Side-chain preferences at an antibody interface with a class I methyltransferase

The target was a class I SAM-dependent methyltransferase from Hyphomicrobiales, and the sequence used may represent one domain of it. The site combined the N-terminal helix with other helices, a strand and several loops, presenting aromatic side chains among charged ones. The binder was an antibody Fv.

Target sequence: MPASYFEERYRQDIDPWGFRTSAYEREKYDRTLSALTRAHYDRILEVGCSIGVLTARLAQRGGQLLAIDASRTALEAARKDAPPNVAFEECVLPTEFPDGAFDLIVLSEVLYYFSRADLLSVAENCCRVLAPDGEIVLCHWLGATDYPLRGTEASDAFAYAVVKRVPARRILRDEVYRLERLSA

Starting design: VH: EVQLVQSGAEVKKPGSSVKVSCKASGGIFLLDKISWVRQAPGQGLEWMGGIAIVFGTTNYAQKFQGRVTITADESTSTAYMELSSLRSEDTAVYYCARGVISYRPSDNYLDSWGQGTLVTVSS VL: NFMLTQPHSVSESPGKTVTISCTRSSGSIGSSYVYWYQQRPGSAPTTVIYRNNKRPSGVPDRFSGSIDSSSNSASLTISGLKTEDEADYYCQSVDNSTGYYVFGGGTKLTVL

Predicted structure:
Amino acid sequence: MPASYFEERYRQDIDPWGFRTSAYEREKYDRTLSALTRAHYDRILEVGCSIGVLTARLAQRGGQLLAIDASRTALEAARKDAPPNVAFEECVLPTEFPDGAFDLIVLSEVLYYFSRADLLSVAENCCRVLAPDGEIVLCHWLGATDYPLRGTEASDAFAYAVVKRVPARRILRDEVYRLERLSA
Amino acid sequence: EVQLVQSGAEVKKPGSSVKVSCKASGGIFLLDKISWVRQAPGQGLEWMGGIAIVFGTTNYAQKFQGRVTITADESTSTAYMELSSLRSEDTAVYYCARGVISYRPSDNYLDSWGQGTLVTVSS
Amino acid sequence: NFMLTQPHSVSESPGKTVTISCTRSSGSIGSSYVYWYQQRPGSAPTTVIYRNNKRPSGVPDRFSGSIDSSSNSASLTISGLKTEDEADYYCQSVDNSTGYYVFGGGTKLTVL
């Protein structure tokens, strides 16, 4: 996955996939938020935050939120209107992964960009930084992509890789996109 | 602005192959998805397949699976479409067209088109 | 897989309004965006509507697109018809499960 691809894409169009205006994306974010079991989380990690559209919604449910992305340009846009409890960090995954302890980790529309090996490394890092009672939420498009993995393949590989840490898998939606929660 | 210039018209015999080129300029080729669309005389547009340059991933319409090969050469910013086992019904104008890569292909459209390449298949 | 069906031809007088329909055979028209292309004789297609109802720069505002879920169709509407609008028009969408681009059969617009 070339990080430079995403950076150049954002330089040409700050919202290249229409995240801010898409009715589909808004419905998906509503469902993602409804999948959370708690009204409040102490520390949230969002992996692949792009320009911060879902980030702004997640921040309402957290004491602190760390949002990471590989694109400096996308992060600069995300910071402009960011809630005060959100920090943004440029991370090229899997090698640049934050430290900490997070009781919620959200990976939305990010896993199918990785090779299988890199996806397993990201899963390992998520387990390392997940708080003891933490949850992981995955949300991925299931249709065709131009990327290395399909959404089903990516989410299944991730869930299997973390099964010893978060064996309880709840698939909350499994048509058009898959929404799922992983917990102890 | 992206410009797409295709190779010239070709006359081919049945059973042979044709390889049409599509040179891109005015943009960043690595960011492109190049699709191939054909149009038989008096007929509509028919998508044949495409390639996402940065990933090298291809997708071919079922009708052409096994006969079409789409490739790209990043060093020359050129995409290619090769169609084998040609028949008279393959006579058409072949267009390359450019779009962007998205996690949902439905978010993409063809925003720049080449001039077209007439391929005539006759005995 | 689905098909997109368009009328074979439509005609209307200069200054009037024409609507070209694009009906999806299976699955919801709203599940994927619809795009519209104009093709003049001997020329490559050009985009006149993207993402259901948006116009690229340079396309006059007399071109508009819409979606009707009750008839499972999209429409291209051209108001204030000009003789230069005489062309073939194609709708296009994408099959989300395969990633295949699906074109309608095309509509020849004649401006009389």
């Amino acid at each position: 996955m070339p990080a430079s691809y995403f950076e150049e894409r954002y330089r040409q169009d700050i919202d290249p996939w229409g995240f801010r205006t898409s009715a589909y994306e808004r419905e998906k974010y509503d469902r993602t938020l409804s999948a959370l079991t708690r009204a409040h989380y102490d520390r949230i990690l969002e992996v692949g935050c792009s320009i911060g559209v879902l980030t702004a919604r997640l921040a309402q449910r957290g004491g602190q939120l760390l949002a990471i992305d590989a694109s400096r340009t996308a992060l600069e846009a995300a910071r402009k209107d960011a809630p005060p409890n959100v920090a943004f960090e440029e991370c090229v995954l899997p090698t640049e992964f934050p430290d900490g302890a997070f009781d919620l980790i959200v990976l939305s529309e990010v896993l199918y960009y990785f090779s299988r090996a890199d996806l397993l490394s990201v899963a390992e890092n998520c387990c390392r930084v997940l708080a003891p009672d933490g949850e992981i939420v995955l949300c991925h498009w299931l249709g065709a992509t131009d990327y290395p993995l399909r959404g089903t393949e990516a989410s299944d590989a991730f869930a299997y890789a973390v099964v010893k840490r978060v064996p309880a898998r709840r698939i909350l939606r499994d048509e058009v996109y898959r929404l799922e929660r992983l917990s102890a | 602005e992206v410009q797409l210039v295709q190779s010239g018209a070709e006359v081919k015999k049945p059973g042979s192959s044709v390889k049409v080129s599509c040179k891109a300029s005015g943009g960043i080729f690595l960011l492109d998805k190049i699709s191939w669309v054909r149009q038989a005389p008096g007929q509509g547009l028919e998508w044949m397949g495409g390639i996402a340059i940065v990933f090298g991933t291809t997708n071919y319409a079922q009708k052409f699976q096994g006969r079409v090969t789409i490739t790209a050469d990043e060093s020359t910013s050129t995409a290619y479409m090769e169609l084998s086992s040609l028949r008279s019904e393959d006579t058409a104008v072949y267009y390359c067209a450019r779009g962007v890569i998205s996690y949902r292909p439905s978010d993409n459209y063809l925003d720049s088109w080449g001039q077209g390449t007439l391929v005539t298949v006759s005995s | 897989n689905f098909m997109l069906t368009q009328p074979h031809s439509v005609s209307e007088s200069p200054g009037k309004t024409v609507t070209i329909s694009c009906t999806r055979s299976s699955g919801s028209i709203g599940s994927s965006y619809v795009y519209w292309y104009q093709q003049r004789p001997g020329s490559a297609p050009t985009t006149v509507i993207y993402r259901n109802n948006k116009r690229p720069s340079g396309v006059p505002d007399r071109f508009s697109g819409s979606i009707d879920s009750s008839s499972n169709s999209a429409s291209l509407t051209i108001s204030g018809l000009k003789t230069e609008d005489e062309a073939d028009y194609y709708c296009q969408s994408v099959d989300n499960s395969t990633g295949y681009y699906v074109f309608g059969g095309g509509t020849k617009l004649t401006v009389l």

All structures and outcomes were computed, so the rankings describe predicted interface quality and rest on no experiment. Numbering runs sequentially along each chain. Binder residues are marked VH or VL, and unmarked residues belong to the target.

In the starting design, CDR-H1 lay against Y5 and E8, while CDR-H2 covered P2, Y5 and the loop from D146 to P148. CDR-H3 reached into a pocket lined by aromatic residues and by E25 and E109, and CDR-L3 met W141, A144 and R150. This design was the first running best.

(1) The first variant changed Y to R at VH position 103, in CDR-H3. The tyrosine sat among W17, F19, E109, Y112, W141 and Y147 and hydrogen-bonded to E25. The variant scored about level with the running best and was not kept. Arginine retained most of the packing and formed a salt bridge with E25, but lost F19 and approached the positive charge of target K28. These effects may have cancelled.

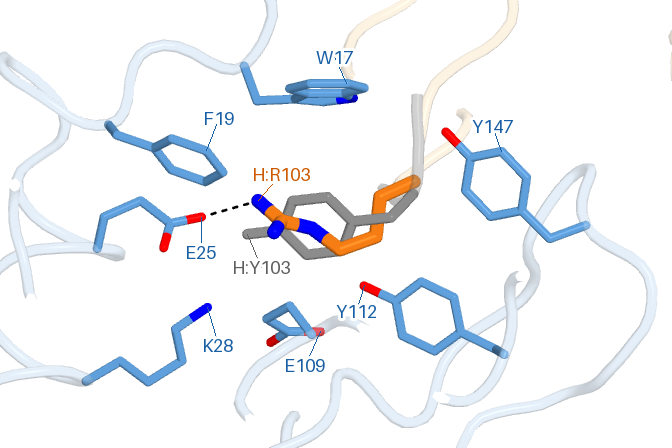
Y to R at VH position 103, with the old side chain gray, the new one orange, and target residues including W17, E25, K28 and E109 blue. Only one of the repeated predictions is pictured each time, with dashes for its possible hydrogen bonds; the text counts only contacts that most of the models share.

(2) Three mutations came together: I to Y at VH position 28, R to I at VH position 104, and N to I at VL position 96. The old residues touched E8, Y24 with W141, and W141 with A144, respectively. The ranking hardly moved, and the running best stood. VH I104 no longer reached Y24, but the other contacts at these positions persisted, including the bond from VL position 96 to A144, which used only backbone atoms.

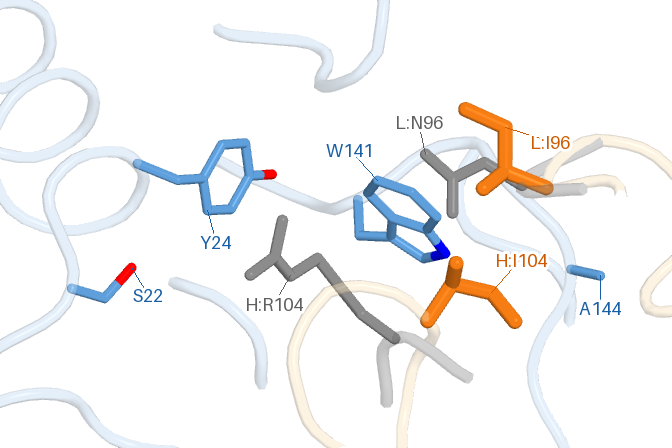
N to I at VL position 96 and R to I at VH position 104, with target Y24, W141 and A144.

(3) In CDR-L3, G to A at VL position 99 replaced a residue that only grazed A144. This variant scored below the running best and was dropped. Alanine made the same marginal contact, so the contacts did not explain the loss. The loop may have relied on glycine's small size or backbone freedom.

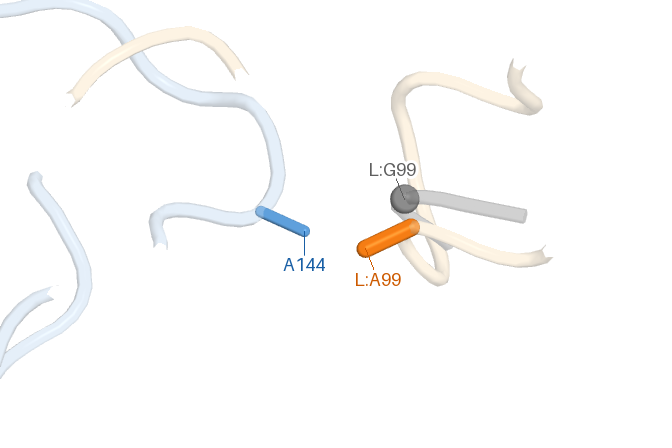
G to A at VL position 99, beside target A144.

(4) The mutation I to K at VH position 28 altered a CDR-H1 residue resting against E8. It scored above the starting design and became the running best. Lysine also lay against E8, with no salt bridge in this model. A positive charge near the glutamate plausibly helped, consistent with the lack of gain in the variant carrying uncharged tyrosine here.

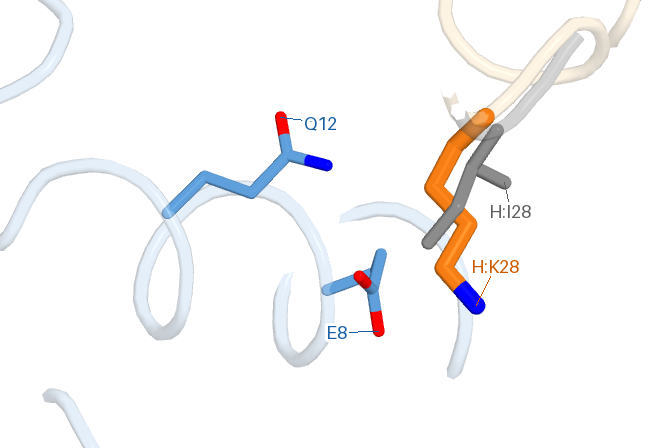
I to K at VH position 28, with target E8 and Q12.

(5) This variant combined F to Y at VH position 55, V to I at VH position 100, and G to N at VL position 99. The phenylalanine contacted Y5, Y147 and P148, the valine met R9, and the glycine brushed A144. The combination scored far below the running best and was discarded. The binder could not be placed reliably, leaving no new contacts to interpret. Glycine replacement was a suspect after variant 3, but the added hydroxyl or the larger isoleucine could also have contributed.

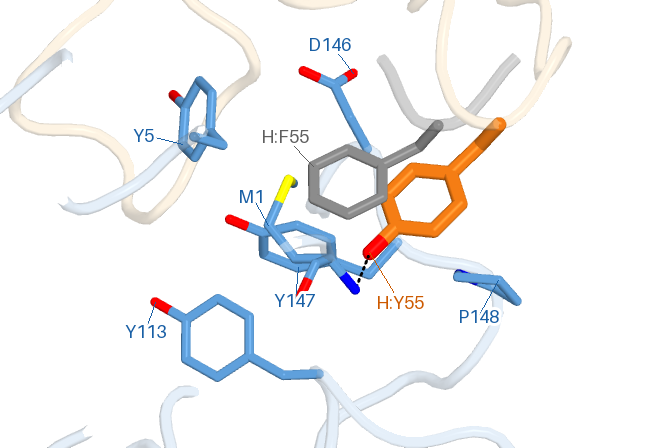
F to Y at VH position 55, with target residues including Y5, Y113, Y147 and P148.

(6) Next came S to E at VH position 102, Y to R at VH position 103, and N to Q at VL position 96. The serine hydrogen-bonded to W17, the tyrosine occupied the aromatic pocket, and the asparagine met W141 and A144. The variant scored above the running best, and all three mutations were carried forward. VH E102 formed a salt bridge with R9, VH R103 paired with E25 and E109, and VL Q96 preserved the earlier contacts. VH K28 now also formed a salt bridge with E8. Charge complementarity was the likely benefit, although no mutation could be credited individually, and the arginine alone had made little difference.

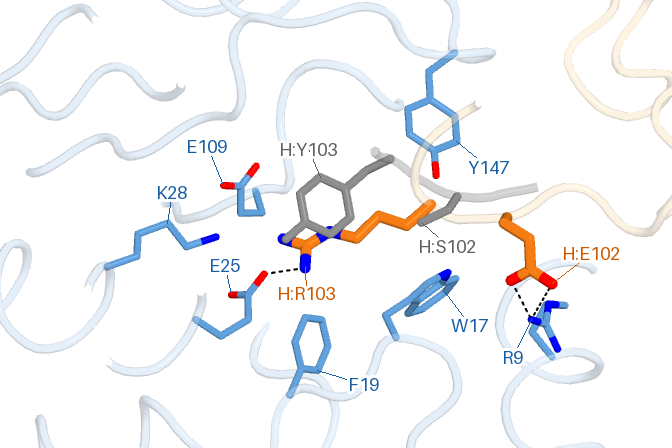
Y to R at VH position 103 and S to E at VH position 102, with target residues including R9, W17, E25 and E109.

(7) E to F at VH position 102 replaced the glutamate paired with R9. The result scored far below the running best, so glutamate stayed. Phenylalanine lay against A144 and T145 instead, with its backbone bonded to D146, while VH V100 lost its contact with R9 and VH I101 its hydrogen bond to Y5. Exchanging the charge for a bulky ring apparently drew CDR-H3 away from the N-terminal helix.

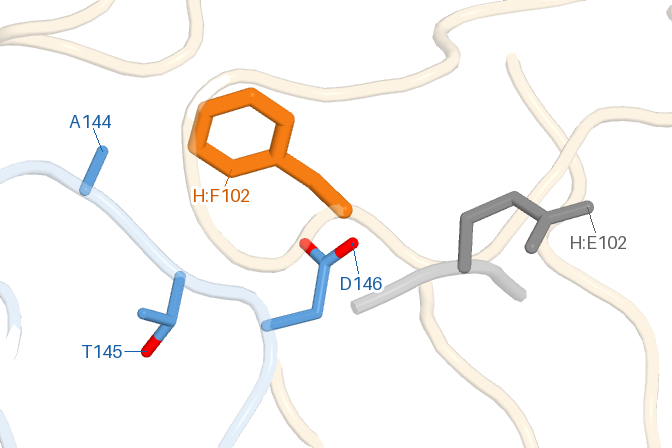
E to F at VH position 102, with the old binder laid onto the new pose beside target A144, T145 and D146.

(8) The glycine at the edge of A144 was changed again, by G to S at VL position 99. Serine scored below glycine and was not retained. It made only glancing contact with A144 and T145, which offered no explanation. That two small replacements each did harm suggested a constraint within the antibody loop.

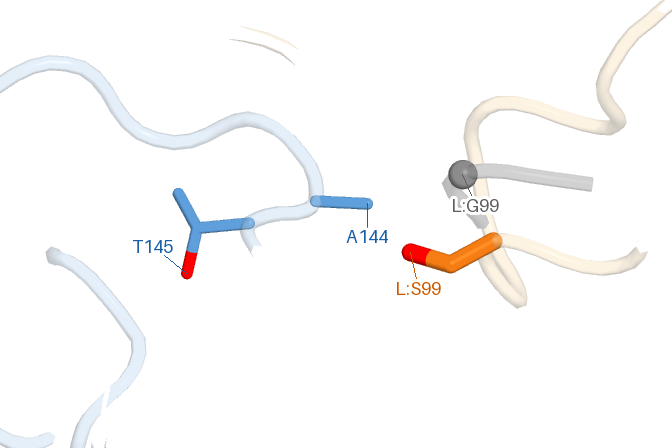
G to S at VL position 99, with target A144 and T145.

(9) In CDR-H2, T to L at VH position 57 replaced a threonine hydrogen-bonded to the backbone of D146. This mutation scored far below the running best and was rejected. Leucine rested on Y147 and P148 but could not supply that bond, and nearby VH F55 lost contact with Y5 and Y113. The small hydroxyl-bearing side chain probably positioned the loop in a way that hydrophobic bulk could not.

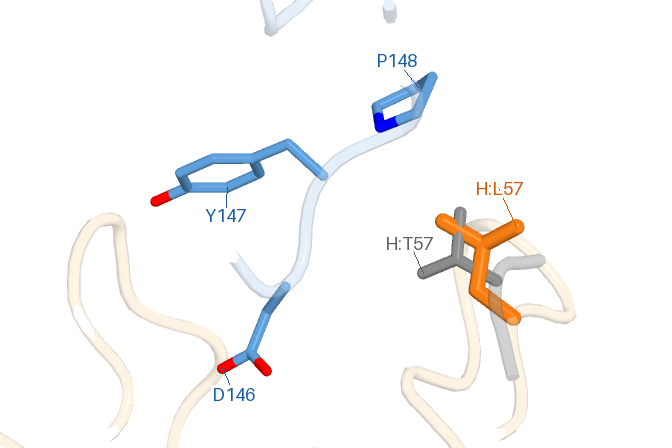
T to L at VH position 57, with target D146, Y147 and P148.

(10) This variant introduced V to A at VH position 54, R to Y at VH position 104, and S to F at VL position 97. The valine touched P2 and Y5, the arginine touched Y24 and W141, and the serine made a backbone hydrogen bond to R150. Scoring above the running best, the variant replaced it. VH A54 kept Y5, VH Y104 kept W141 and hydrogen-bonded to E109, and VL F97 added packing against L142 and G143. VH F55 also reached F6, perhaps given room by its smaller neighbor. The added packing and polar contact could account for the gain, but their shares were not separable.

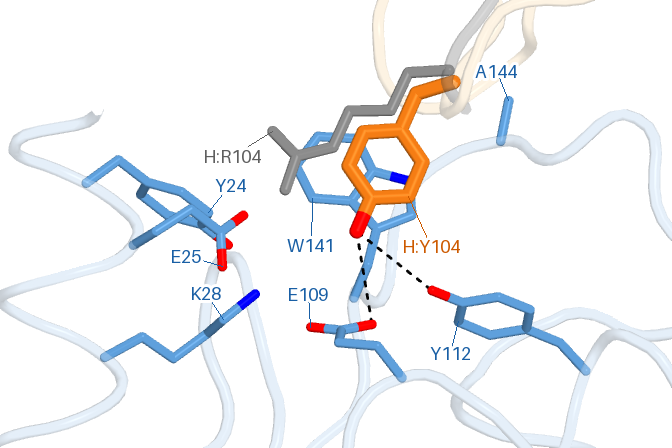
R to Y at VH position 104, with target residues including Y24, E109 and W141.

(11) E to S at VH position 102 put the starting residue in place of the salt-bridge partner of R9. The reversion scored below the running best and was set aside. Serine made a backbone hydrogen bond to Y147 but did not engage R9. As a single mutation, it supported a contribution from the charge pair.

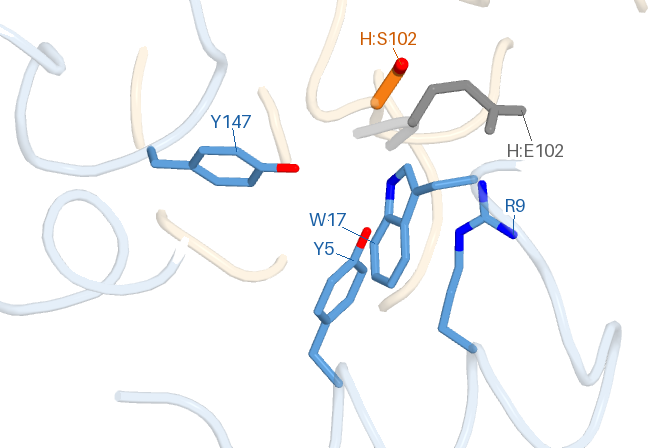
E to S at VH position 102, with target Y5, R9, W17 and Y147.

(12) The mutations here were L to Y at VH position 31, R to Y at VH position 103, and T to F at VL position 98. The leucine lay on Y5 and E8, the arginine paired with E25 in the pocket, and the threonine skimmed A144 and R150. Together they scored far below the running best, and none was kept. VH Y103 hydrogen-bonded to E109 but lacked the salt bridge and the backbone bond to Y147. VH Y31 kept the same partners, VL F98 remained peripheral, and packing elsewhere on F6, E8 and R9 was lost. Since tyrosine had matched arginine in variant 1, the altered surroundings or the two other rings may have been responsible.

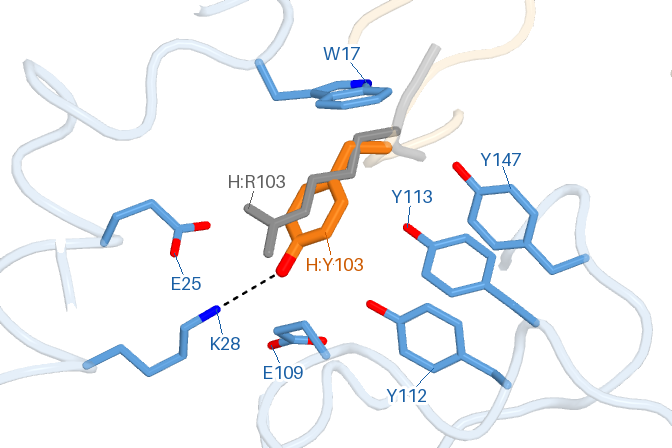
R to Y at VH position 103, with target residues including W17, E25, E109 and Y147.

(13) Q to I at VL position 96 changed a residue that lay against W141 and bonded to A144. The variant scored roughly even with the running best, and glutamine remained. Isoleucine reproduced both contacts. Asparagine had made them too, so the tolerance probably reflected a hydrogen bond formed between backbones.

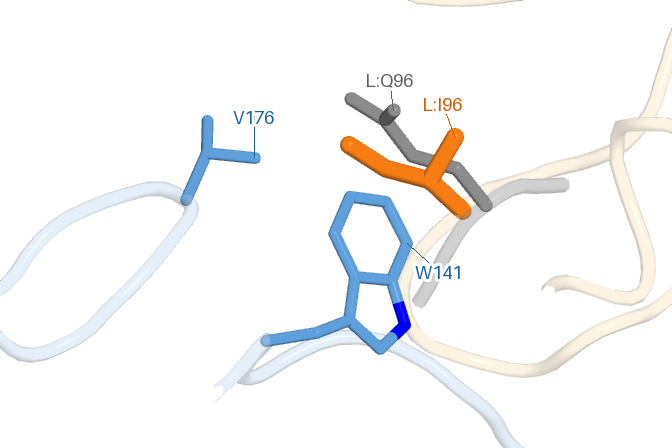
Q to I at VL position 96, with target W141 and V176.

(14) I to W at VH position 101 was combined with R to F at VH position 103 and F to I at VL position 97. The old residues engaged Y5 and R9, the pocket around E25, and L142, G143 and R150, respectively. The variant scored far below the running best and was discarded. VH W101 spread across Y5, R9, D146 and Y147, but VH F103 retained only W17, and VL I97 scarcely reached the target. Losses in the pocket and at CDR-L3 likely outweighed the wider packing, though the tryptophan might itself have displaced the loop.

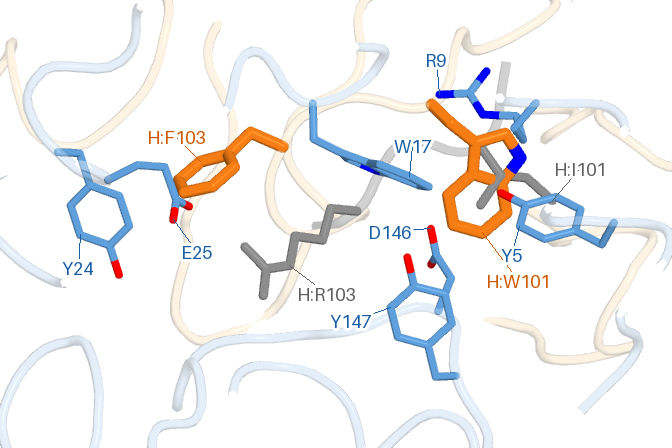
R to F at VH position 103 and I to W at VH position 101, with the old binder laid onto the new pose near target Y5, R9, W17, E25 and Y147.

(15) This variant carried E to L at VH position 102, Y to R at VH position 104, and F to S at VL position 97. The glutamate paired with R9, the tyrosine met E109 and W141, and the phenylalanine covered L142 and G143. It scored below the running best and was not adopted. VH L102 moved onto A144, T145 and D146, much as phenylalanine had, and VL S97 kept only the backbone bond to R150. VH R104 gained salt bridges with E25 and E109 but lay near target K28. The new charge pairs apparently did not offset the losses.

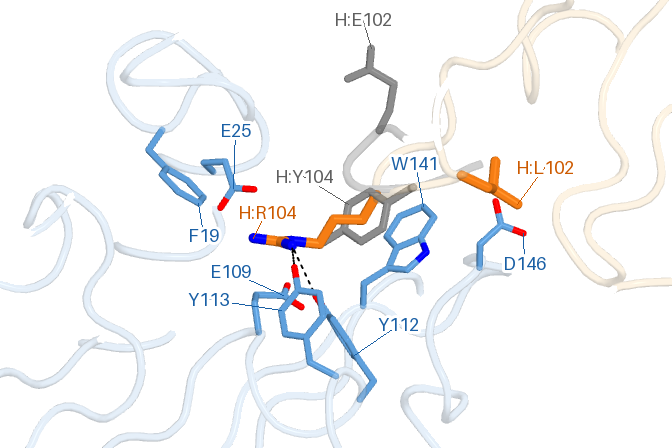
Y to R at VH position 104 and E to L at VH position 102, with target residues including E25, E109, W141 and D146.

The best design overall was variant 10, which scored far above the start and had a confidently predicted interface. It differed from the starting design by VH K28, VH A54, VH E102, VH R103, VH Y104, VL Q96 and VL F97.

Final design: VH: EVQLVQSGAEVKKPGSSVKVSCKASGGKFLLDKISWVRQAPGQGLEWMGGIAIAFGTTNYAQKFQGRVTITADESTSTAYMELSSLRSEDTAVYYCARGVIERYPSDNYLDSWGQGTLVTVSS VL: NFMLTQPHSVSESPGKTVTISCTRSSGSIGSSYVYWYQQRPGSAPTTVIYRNNKRPSGVPDRFSGSIDSSSNSASLTISGLKTEDEADYYCQSVDQFTGYYVFGGGTKLTVL

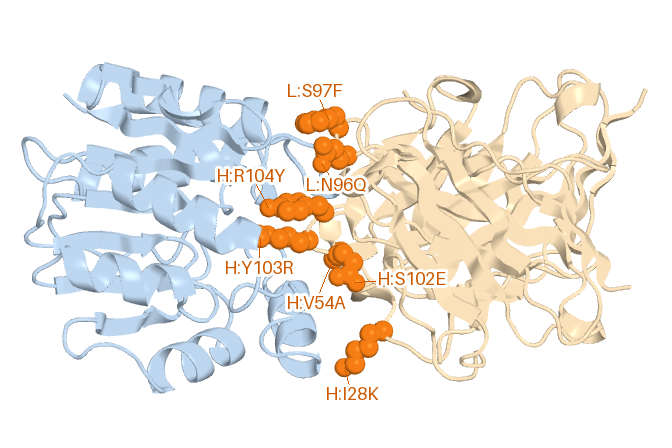
The whole final complex, with the target pale blue, the binder pale orange, and side chains that differ from the start as orange spheres.

The predictions favored a binder that matched the charges of the N-terminal helix, with lysine at VH position 28 beside E8 and glutamate at VH position 102 facing R9. They also favored threonine at VH position 57, bonded to the D146 backbone, and glycine at VL position 99. Single mutations supported each of these choices. Arginine at VH position 103 and tyrosine at VH position 104 in the acidic, aromatic pocket were favored only within combinations, as were alanine at VH position 54 and phenylalanine at VL position 97. VH K33 paired with D146, and VH F55 and VH I101 supplied hydrophobic contact around Y5, although none was varied alone. VL position 96 accepted either polar or aliphatic side chains. The predictions argued against losing the acid at VH position 102, replacing the threonine at VH position 57 with a larger hydrophobic residue, adding a side chain at VL position 99 and, less certainly, exchanging the arginine at VH position 103 for an aromatic ring once its neighbors had changed.